The surface covered by the binder runs across a helix, short strands and neighbouring loops of a DUF4224 domain-containing protein from Betaproteobacteria. It mixes several arginines and a glutamate with aromatic side chains and exposed backbone. The binder is a helical minibinder of 77 residues. All structures and binding outcomes described here come from computation, not experiment.

Target sequence: MNPTLTASELEAITGYRTPSRQLQTLHDRGFTRAYRNRLGEVVLERPHYDAVCRGEYARTNQTRPTVNTTFLRRAA

Starting binder sequence: SNQDEELDEDLAAMSKDTMVDNFQYFLLRVLLAGGEESEEIRDLARQARRIGTIMKRKYPDAYEEVYAAVVAAAASQ

Folding the sequences together gives this model.
Amino acid sequence: MNPTLTASELEAITGYRTPSRQLQTLHDRGFTRAYRNRLGEVVLERPHYDAVCRGEYARTNQTRPTVNTTFLRRAA
Amino acid sequence: SNQDEELDEDLAAMSKDTMVDNFQYFLLRVLLAGGEESEEIRDLARQARRIGTIMKRKYPDAYEEVYAAVVAAAASQ
């Protein structure tokens, strides 16, 4: 299963191929973590998509990445 | 750059709540990367800085609240 929605899935869900229209549609539907990457393509992570569709997204991010925690103190 | 103009267009259409969620997510991704600077992380940092500049000007209380919350979440790992 792909970690982000595919281009075909994004087109089917939003009805657009144009990234700016895709993004605005996703934001209007509550996918508030959707964004455009450095290639200008819309990124929507599948766990975020699933959480919104289940009505379970209210500032809780179920897709928070698991990272090596030894580096967190350097950023803070 | 063209990427910054695209971001500005996206931001012009964003509600406050969406802008806050994007900022929170990007900043968290950058902090959890722990100093690694892939092209993706650099791009997210760029977006976070641009959103943060706008939020600090337009929604300073929300900016400070979100920034503090993300730093605390990252530190709790």

At the start, helix 1 of the binder places Asp10 in a salt bridge with target Arg36. Helix 2 lies along the target stretch from Thr32 to Tyr35 and also reaches target His27, Glu45 and Leu72, while helix 3 meets target Tyr35, Arg36 and Arg38. Each design makes one substitution in the reference, meaning the best design so far, and is compared with it. The starting binder is the first reference.

Design 1 changes glycine 34 to valine and ranks about level with the reference. This binder loop position makes no steady contact with the target as either residue. Elsewhere, binder Asp21 gains a salt bridge to target Arg33, but binder Met14 and Thr18 leave target His27, binder Gln3 loses a hydrogen bond, and some like charges draw together. These shifts may offset one another, and the glycine stays.

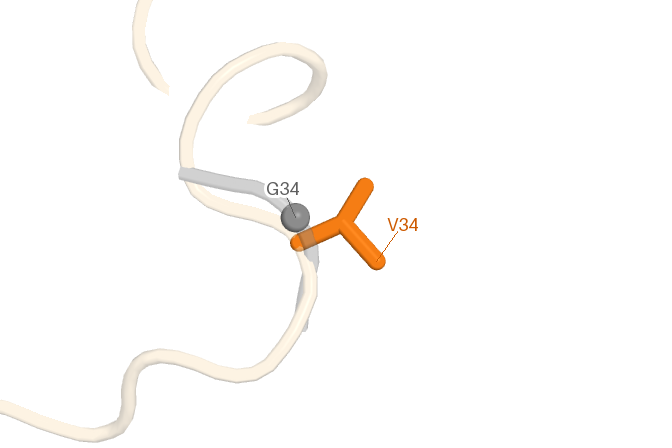
Glycine 34 to valine, with the old binder laid onto the new pose and no target residue near enough to draw; close-ups show the old side chain in gray, the new one in orange and target residues in blue. Here and below, any dashes link polar atoms that lie close in one sampled model; the text goes by what most predictions agree on, which may be fewer bonds.

Design 2, phenylalanine 26 to histidine, ranks higher. In helix 2, the phenylalanine packs against target Tyr35; the histidine keeps that contact and adds target Arg33. A smaller ring with polar nitrogens plausibly suits a site where an aromatic side chain adjoins charged and backbone groups. Helix 1 also shifts: binder Leu7 replaces Glu6 in packing against target Arg36, and binder Asp10 trades contact with target Leu23 for a hydrogen bond to target Ser20. This design becomes the reference.

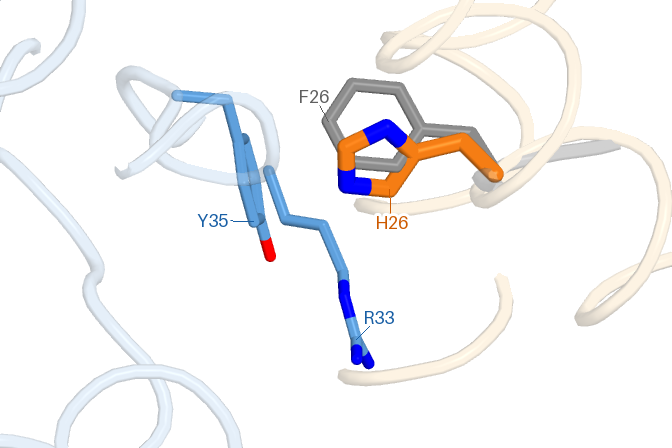
Phenylalanine 26 to histidine beside target Arg33 and Tyr35, with the old binder laid onto the new pose.

In design 3, methionine 14 to tyrosine is predicted to destabilize the complex. The methionine, in the loop after helix 1, rests on target His27, and the tyrosine touches both His27 and target Leu23. The added contact does not explain the lower rank, although a rigid ring may fit less comfortably than a flexible chain. Met14 is retained.

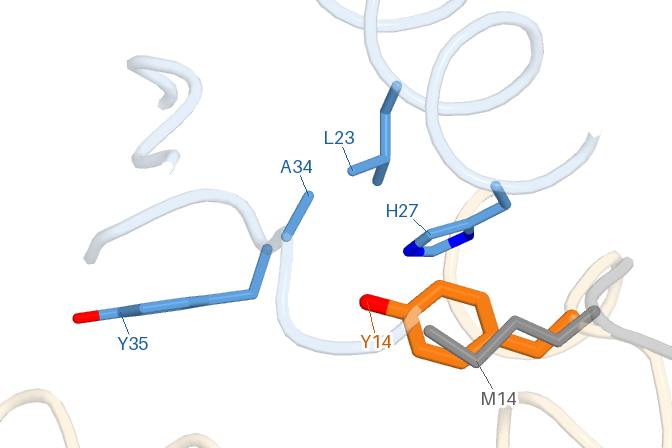
Methionine 14 to tyrosine, with target Leu23, His27, Ala34 and Tyr35.

Design 4 takes aspartate 21 to leucine and ranks far lower. In the reference, this helix 2 aspartate lies against target Thr32 and Tyr57 and hydrogen-bonds to both. With leucine, the binder has no reliable modelled placement. The two side chains have a similar branched shape, but leucine cannot accept hydrogen bonds, which suggests that the site depends on the polar oxygens. The aspartate remains.

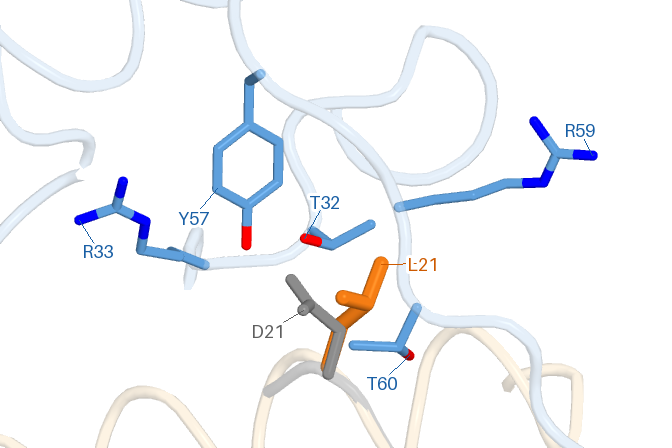
Aspartate 21 to leucine among target Thr32, Arg33, Tyr57, Arg59 and Thr60, with the variant laid onto the earlier pose.

Design 5, glutamate 65 to lysine, leaves the rank essentially unchanged. The glutamate, in helix 4, only grazes target Thr63 and Pro65, and the lysine has no lasting partner on the target. Charge appears to matter little at this edge of the interface, and the substitution is not carried forward.

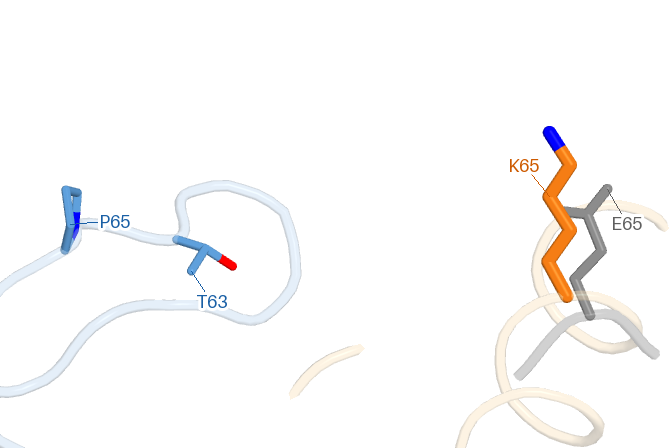
Glutamate 65 to lysine, with target Thr63 and Pro65.

Changing glutamate 6 to arginine, in design 6, is predicted to destabilize the complex severely. The helix 1 glutamate makes only glancing contact with target Arg36, yet the variant cannot be positioned with confidence. So light a contact does not account for the size of the effect. One possibility is that an acid here helps balance the charge of Arg36 from a distance, which an arginine cannot do. The reference stands.

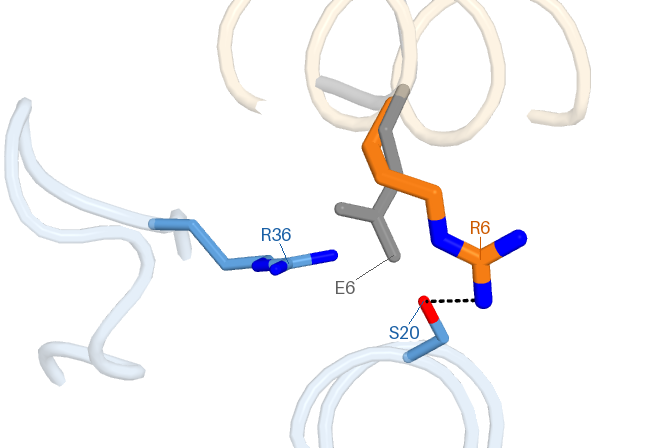
Glutamate 6 to arginine near target Ser20 and Arg36.

Design 7 converts asparagine 22 to histidine, and its rank falls steeply. From helix 2, the asparagine hydrogen-bonds to the backbone of target Thr32 and Ala34. The histidine variant yields no dependable arrangement of the two chains. Histidine can also form hydrogen bonds, but its ring is larger and presents its polar atoms differently, so it probably cannot bridge the same backbone groups. Asn22 is kept.

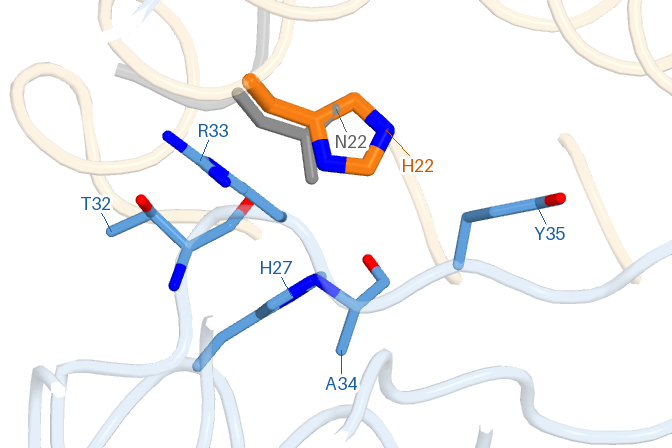
Asparagine 22 to histidine, with target His27, Thr32, Arg33, Ala34 and Tyr35.

With aspartate 10 changed to lysine, design 8 ranks far below the reference. The aspartate ties helix 1 to the target through a salt bridge with Arg36 and a hydrogen bond with Ser20, against which it also sits. How the lysine variant would dock is uncertain. The likely cause is that a short acid paired with Arg36 gives way to a long base that repels it. The substitution is dropped.

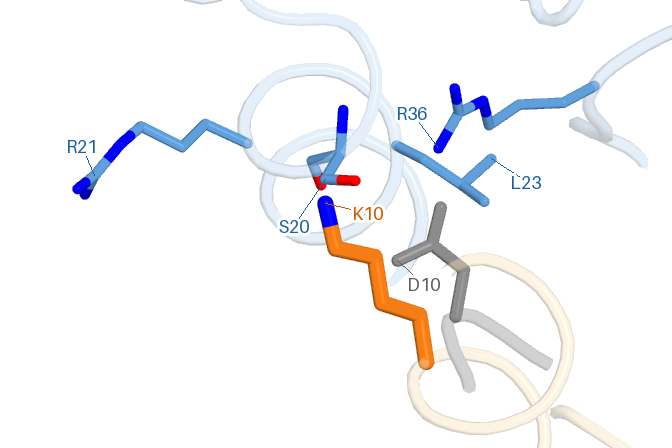
Aspartate 10 to lysine near target Ser20, Arg21, Leu23 and Arg36, with the variant laid onto the earlier pose.

Design 9, threonine 18 to isoleucine, brings a large predicted destabilization. Both residues pack against target His27 and Thr32 from the early part of helix 2, while nearby binder Asp21 loses its packing against target Tyr57. These contacts explain little of so large a drop. The site may need the compact, neutral hydroxyl side chain of threonine, which is retained.

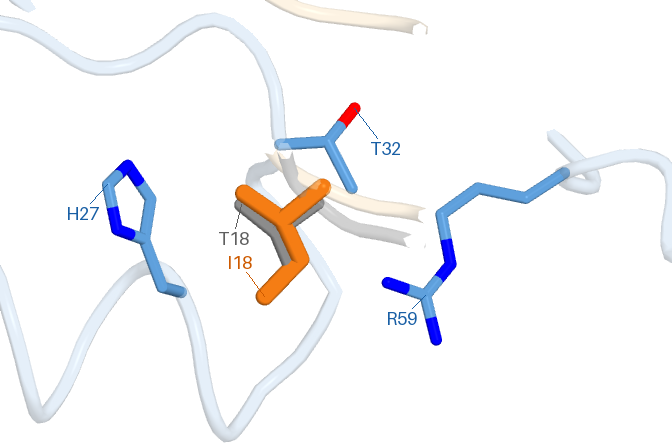
Threonine 18 to isoleucine, with target His27, Thr32 and Arg59.

In design 10, tyrosine 25 to tryptophan lowers the rank. The helix 2 tyrosine lies against target Arg33 and Glu45 and hydrogen-bonds to Glu45. Tryptophan keeps the Arg33 contact but otherwise meets target Phe71 and Leu72, leaving Glu45 behind. The new nonpolar contacts apparently do not repay the lost hydrogen bond, and Tyr25 stays.

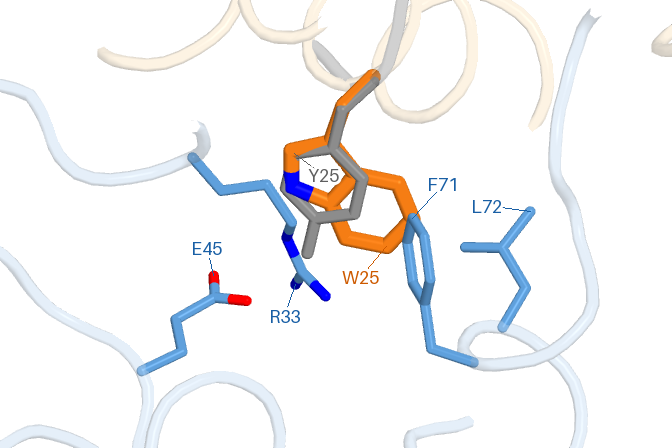
Tyrosine 25 to tryptophan among target Arg33, Glu45, Phe71 and Leu72.

Design 11 substitutes glutamine 47 to phenylalanine and is predicted to be strongly destabilizing. The glutamine, in helix 3, packs against target Tyr35. A ring might seem a natural partner for that tyrosine, but the variant has no trustworthy docked model. Phenylalanine may be too bulky, or too nonpolar for the nearby backbone of target Arg36, to which the glutamine hydrogen-bonds in the starting design. The reference is unchanged.

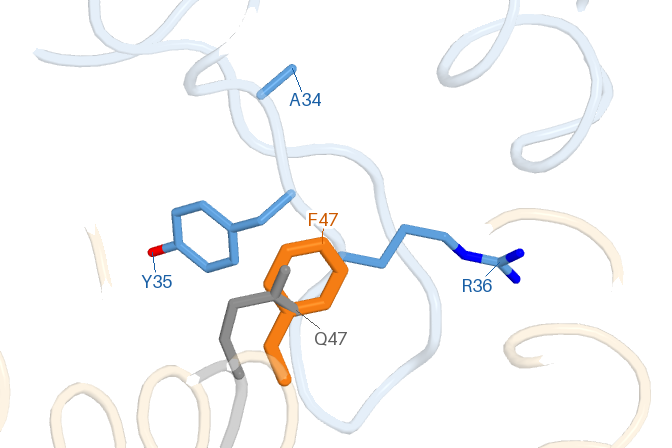
Glutamine 47 to phenylalanine, with target Ala34, Tyr35 and Arg36.

Design 12, glutamate 6 to valine, ranks much lower. The glutamate's faint contact with target Arg36 gives way to a binder whose position is unresolved. Valine carries no charge, so repulsion alone cannot explain both this result and that of arginine. Loss of the acid is common to both and is the simpler inference, although valine is also a poor helix former. Glu6 remains.

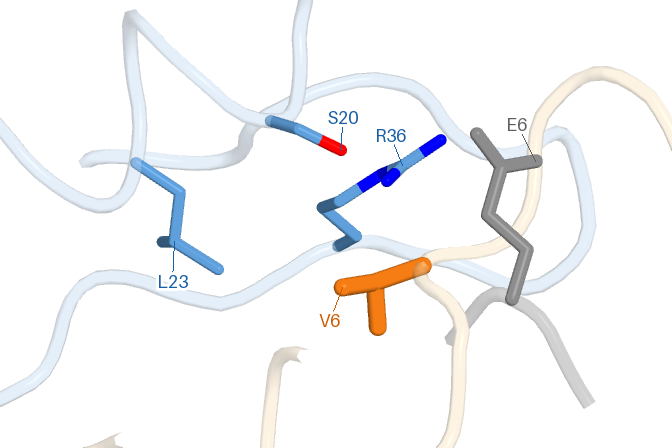
Glutamate 6 to valine near target Ser20, Leu23 and Arg36, with the variant laid onto the earlier pose.

For design 13, tyrosine 25 to aspartate is predicted to destabilize the complex greatly. The tyrosine's packing on target Arg33 and hydrogen bond to target Glu45 are replaced by no credible bound arrangement. Aspartate lacks the ring, cannot donate that bond and brings a like charge toward Glu45. Together with the tryptophan result, this suggests that both ring and hydroxyl contribute, and the tyrosine is kept.

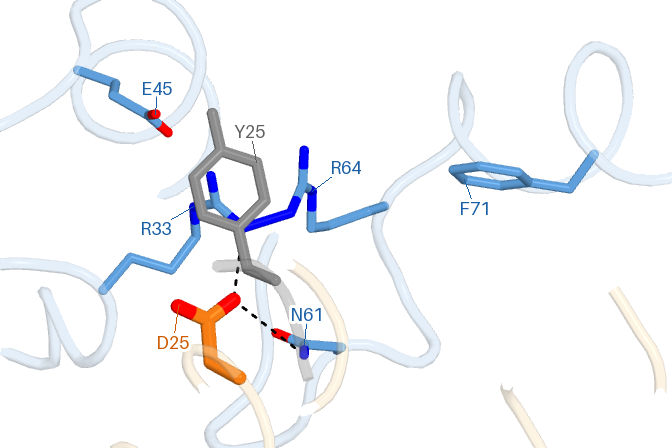
Tyrosine 25 to aspartate, with target Arg33, Glu45, Asn61, Arg64 and Phe71.

Design 14 changes threonine 18 to aspartate and drops far in rank. Whereas the threonine nestles against target His27 and Thr32, the aspartate variant finds no well-defined position. A charge may be costly to bury here. Since isoleucine also fares badly, the site seems to be selective for both shape and polarity. Thr18 is left in place.

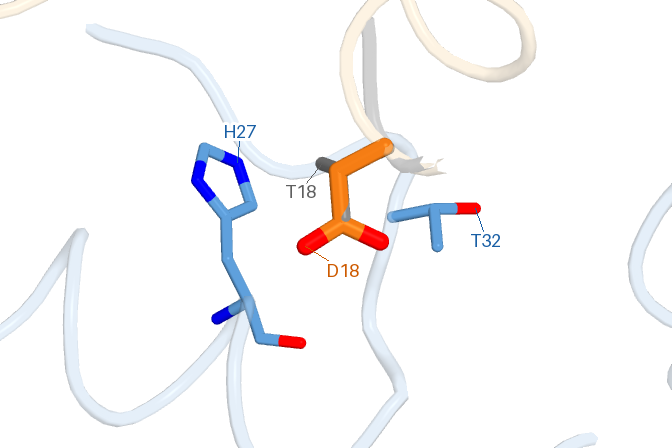
Threonine 18 to aspartate beside target His27 and Thr32, with the variant laid onto the earlier pose.

Asparagine 22 to leucine, in design 15, produces a major predicted loss of complex stability. Leucine is close to asparagine in size but cannot hydrogen-bond to the backbone of target Thr32 or Ala34, and the modelled docking becomes unreliable. With neither a polar ring nor a similarly sized hydrocarbon tolerated, the amide itself appears to be what matters. The reference keeps Asn22.

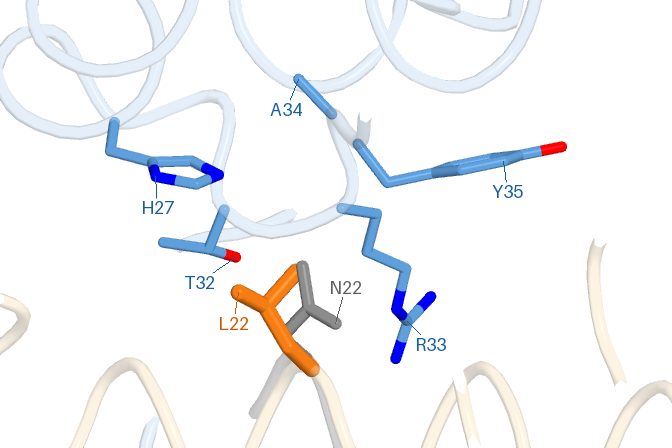
Asparagine 22 to leucine, with target His27, Thr32, Arg33, Ala34 and Tyr35.

Design 16, arginine 46 to methionine, is predicted to stabilize the complex. The helix 3 arginine lies against target Arg38, bringing positive charges together. Methionine keeps that packing without the charge and extends it to target Asn37. Binder Asp43 also gains contact with target Tyr35 and a hydrogen bond to the Arg38 backbone, although binder Asp21 no longer packs on target Tyr57. Relief of repulsion plausibly lets helix 3 settle more closely, and this design becomes the reference.

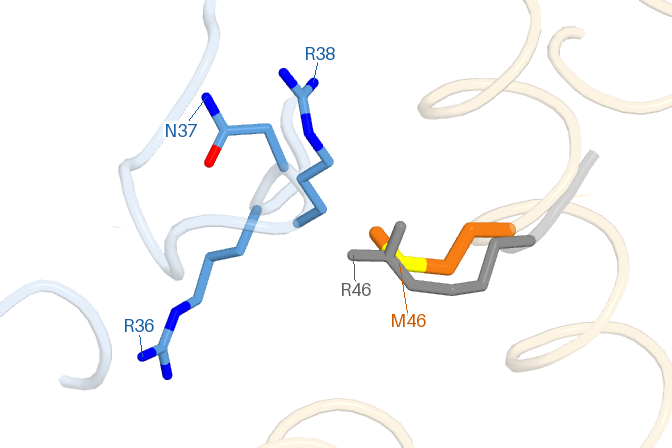
Arginine 46 to methionine beside target Arg36, Asn37 and Arg38.

In design 17, aspartate 17 to alanine makes no appreciable difference to the rank. The aspartate, early in helix 2, brushes target Thr60, Asn61 and Gln62, whereas alanine holds no consistent contact. Binder Leu28 also loses its contact with target Phe71. Unlike the acids at binder positions 6, 10 and 21, this one seems dispensable, but the substitution brings no gain and is not adopted.

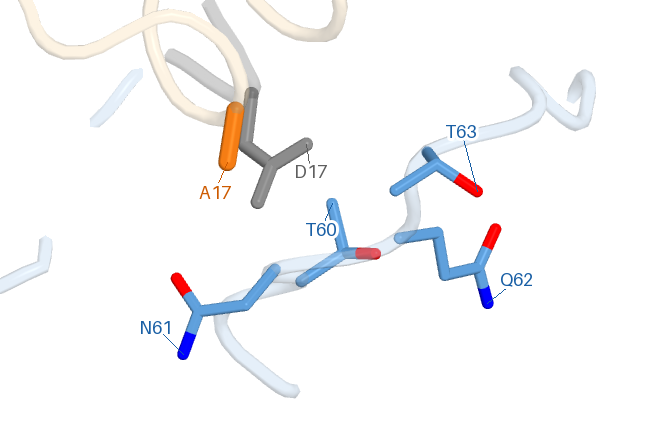
Aspartate 17 to alanine, with target Thr60, Asn61, Gln62 and Thr63.

Design 18 takes leucine 28 to glycine and ranks above the reference. The helix 2 leucine packs against target Phe71, while glycine only skims Phe71 and Leu72. Elsewhere, binder Glu6 forms a salt bridge with target Arg36, binder Asp21 regains its packing on target Tyr57, and binder Ala73 meets target Thr69. Glycine usually weakens a helix, and its own contacts do not explain the gain; removing the side chain may let the surfaces seat better. This design is the new reference.

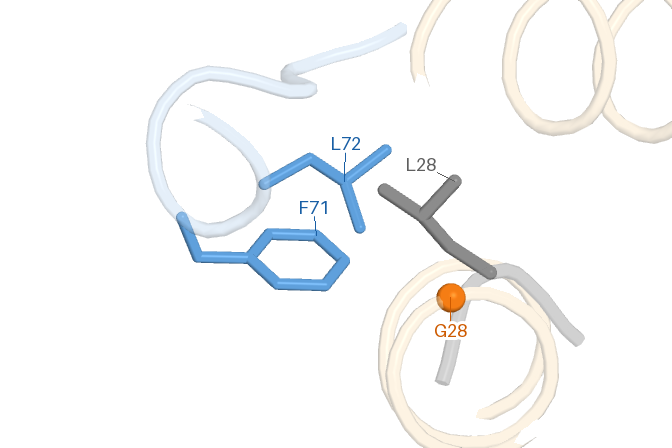
Leucine 28 to glycine beside target Phe71 and Leu72.

Design 19, methionine 46 to tyrosine, ranks lower. Both side chains lie against target Asn37 and Arg38. With tyrosine, binder Glu39 and Arg42 gain contacts with Arg38, but binder Asp43 leaves target Tyr35 and binder Arg50 loses its hydrogen bond to the backbone of target Arg36. The ring may shift helix 3 along the target, so a neutral residue seems to need a slender shape as well. Met46 is retained.

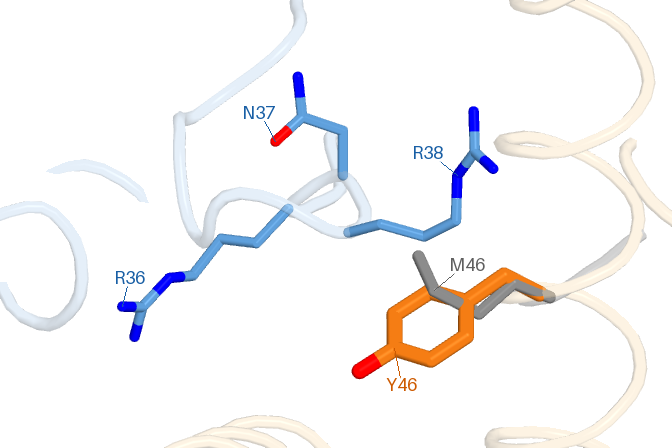
Methionine 46 to tyrosine beside target Arg36, Asn37 and Arg38.

The best design overall is design 18, which carries phenylalanine 26 to histidine, arginine 46 to methionine and leucine 28 to glycine. It ranks far above the starting binder, and its interface is predicted with confidence. In this model, binder His26 also hydrogen-bonds to the backbone of target Arg33, and binder Asp21 forms a salt bridge with target Arg59.

Final binder sequence: SNQDEELDEDLAAMSKDTMVDNFQYHLGRVLLAGGEESEEIRDLAMQARRIGTIMKRKYPDAYEEVYAAVVAAAASQ

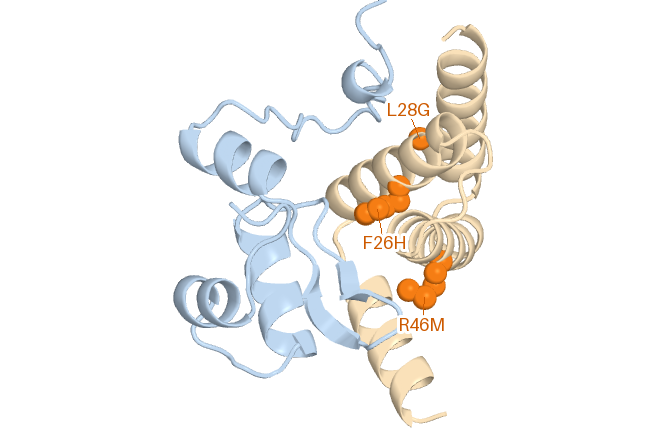
The whole final complex, with the target in pale blue, the binder in pale orange and the side chains that differ from the start as orange spheres.

For this target, the predictions favor a binder that meets the arginines with acids and the exposed backbone with well-fitted polar groups. In helix 1, they favor Glu6 and Asp10 facing target Arg36. Helix 2 carries the core of the interface: a compact Thr18 against target His27 and Thr32, Asp21 bonding to target Thr32 and Tyr57, the Asn22 amide on the target backbone, Tyr25 reaching target Glu45, and a small polar ring, His26, beside target Arg33 and Tyr35. Glycine is preferred to leucine at binder position 28. Flexible, uncharged side chains suit binder positions 14, 46 and 47, with methionine at the first two and glutamine at the third. Binder positions 17, 34 and 65 tolerate the substitutions tried.

The predictions disfavor positive charge facing target Arg36 or Arg38, negative charge at binder positions 18 and 25, and nonpolar replacements at binder positions 6, 18, 21 and 22. They also disfavor larger aromatic side chains at binder positions 14, 22, 25, 46 and 47, even where these reach additional target residues.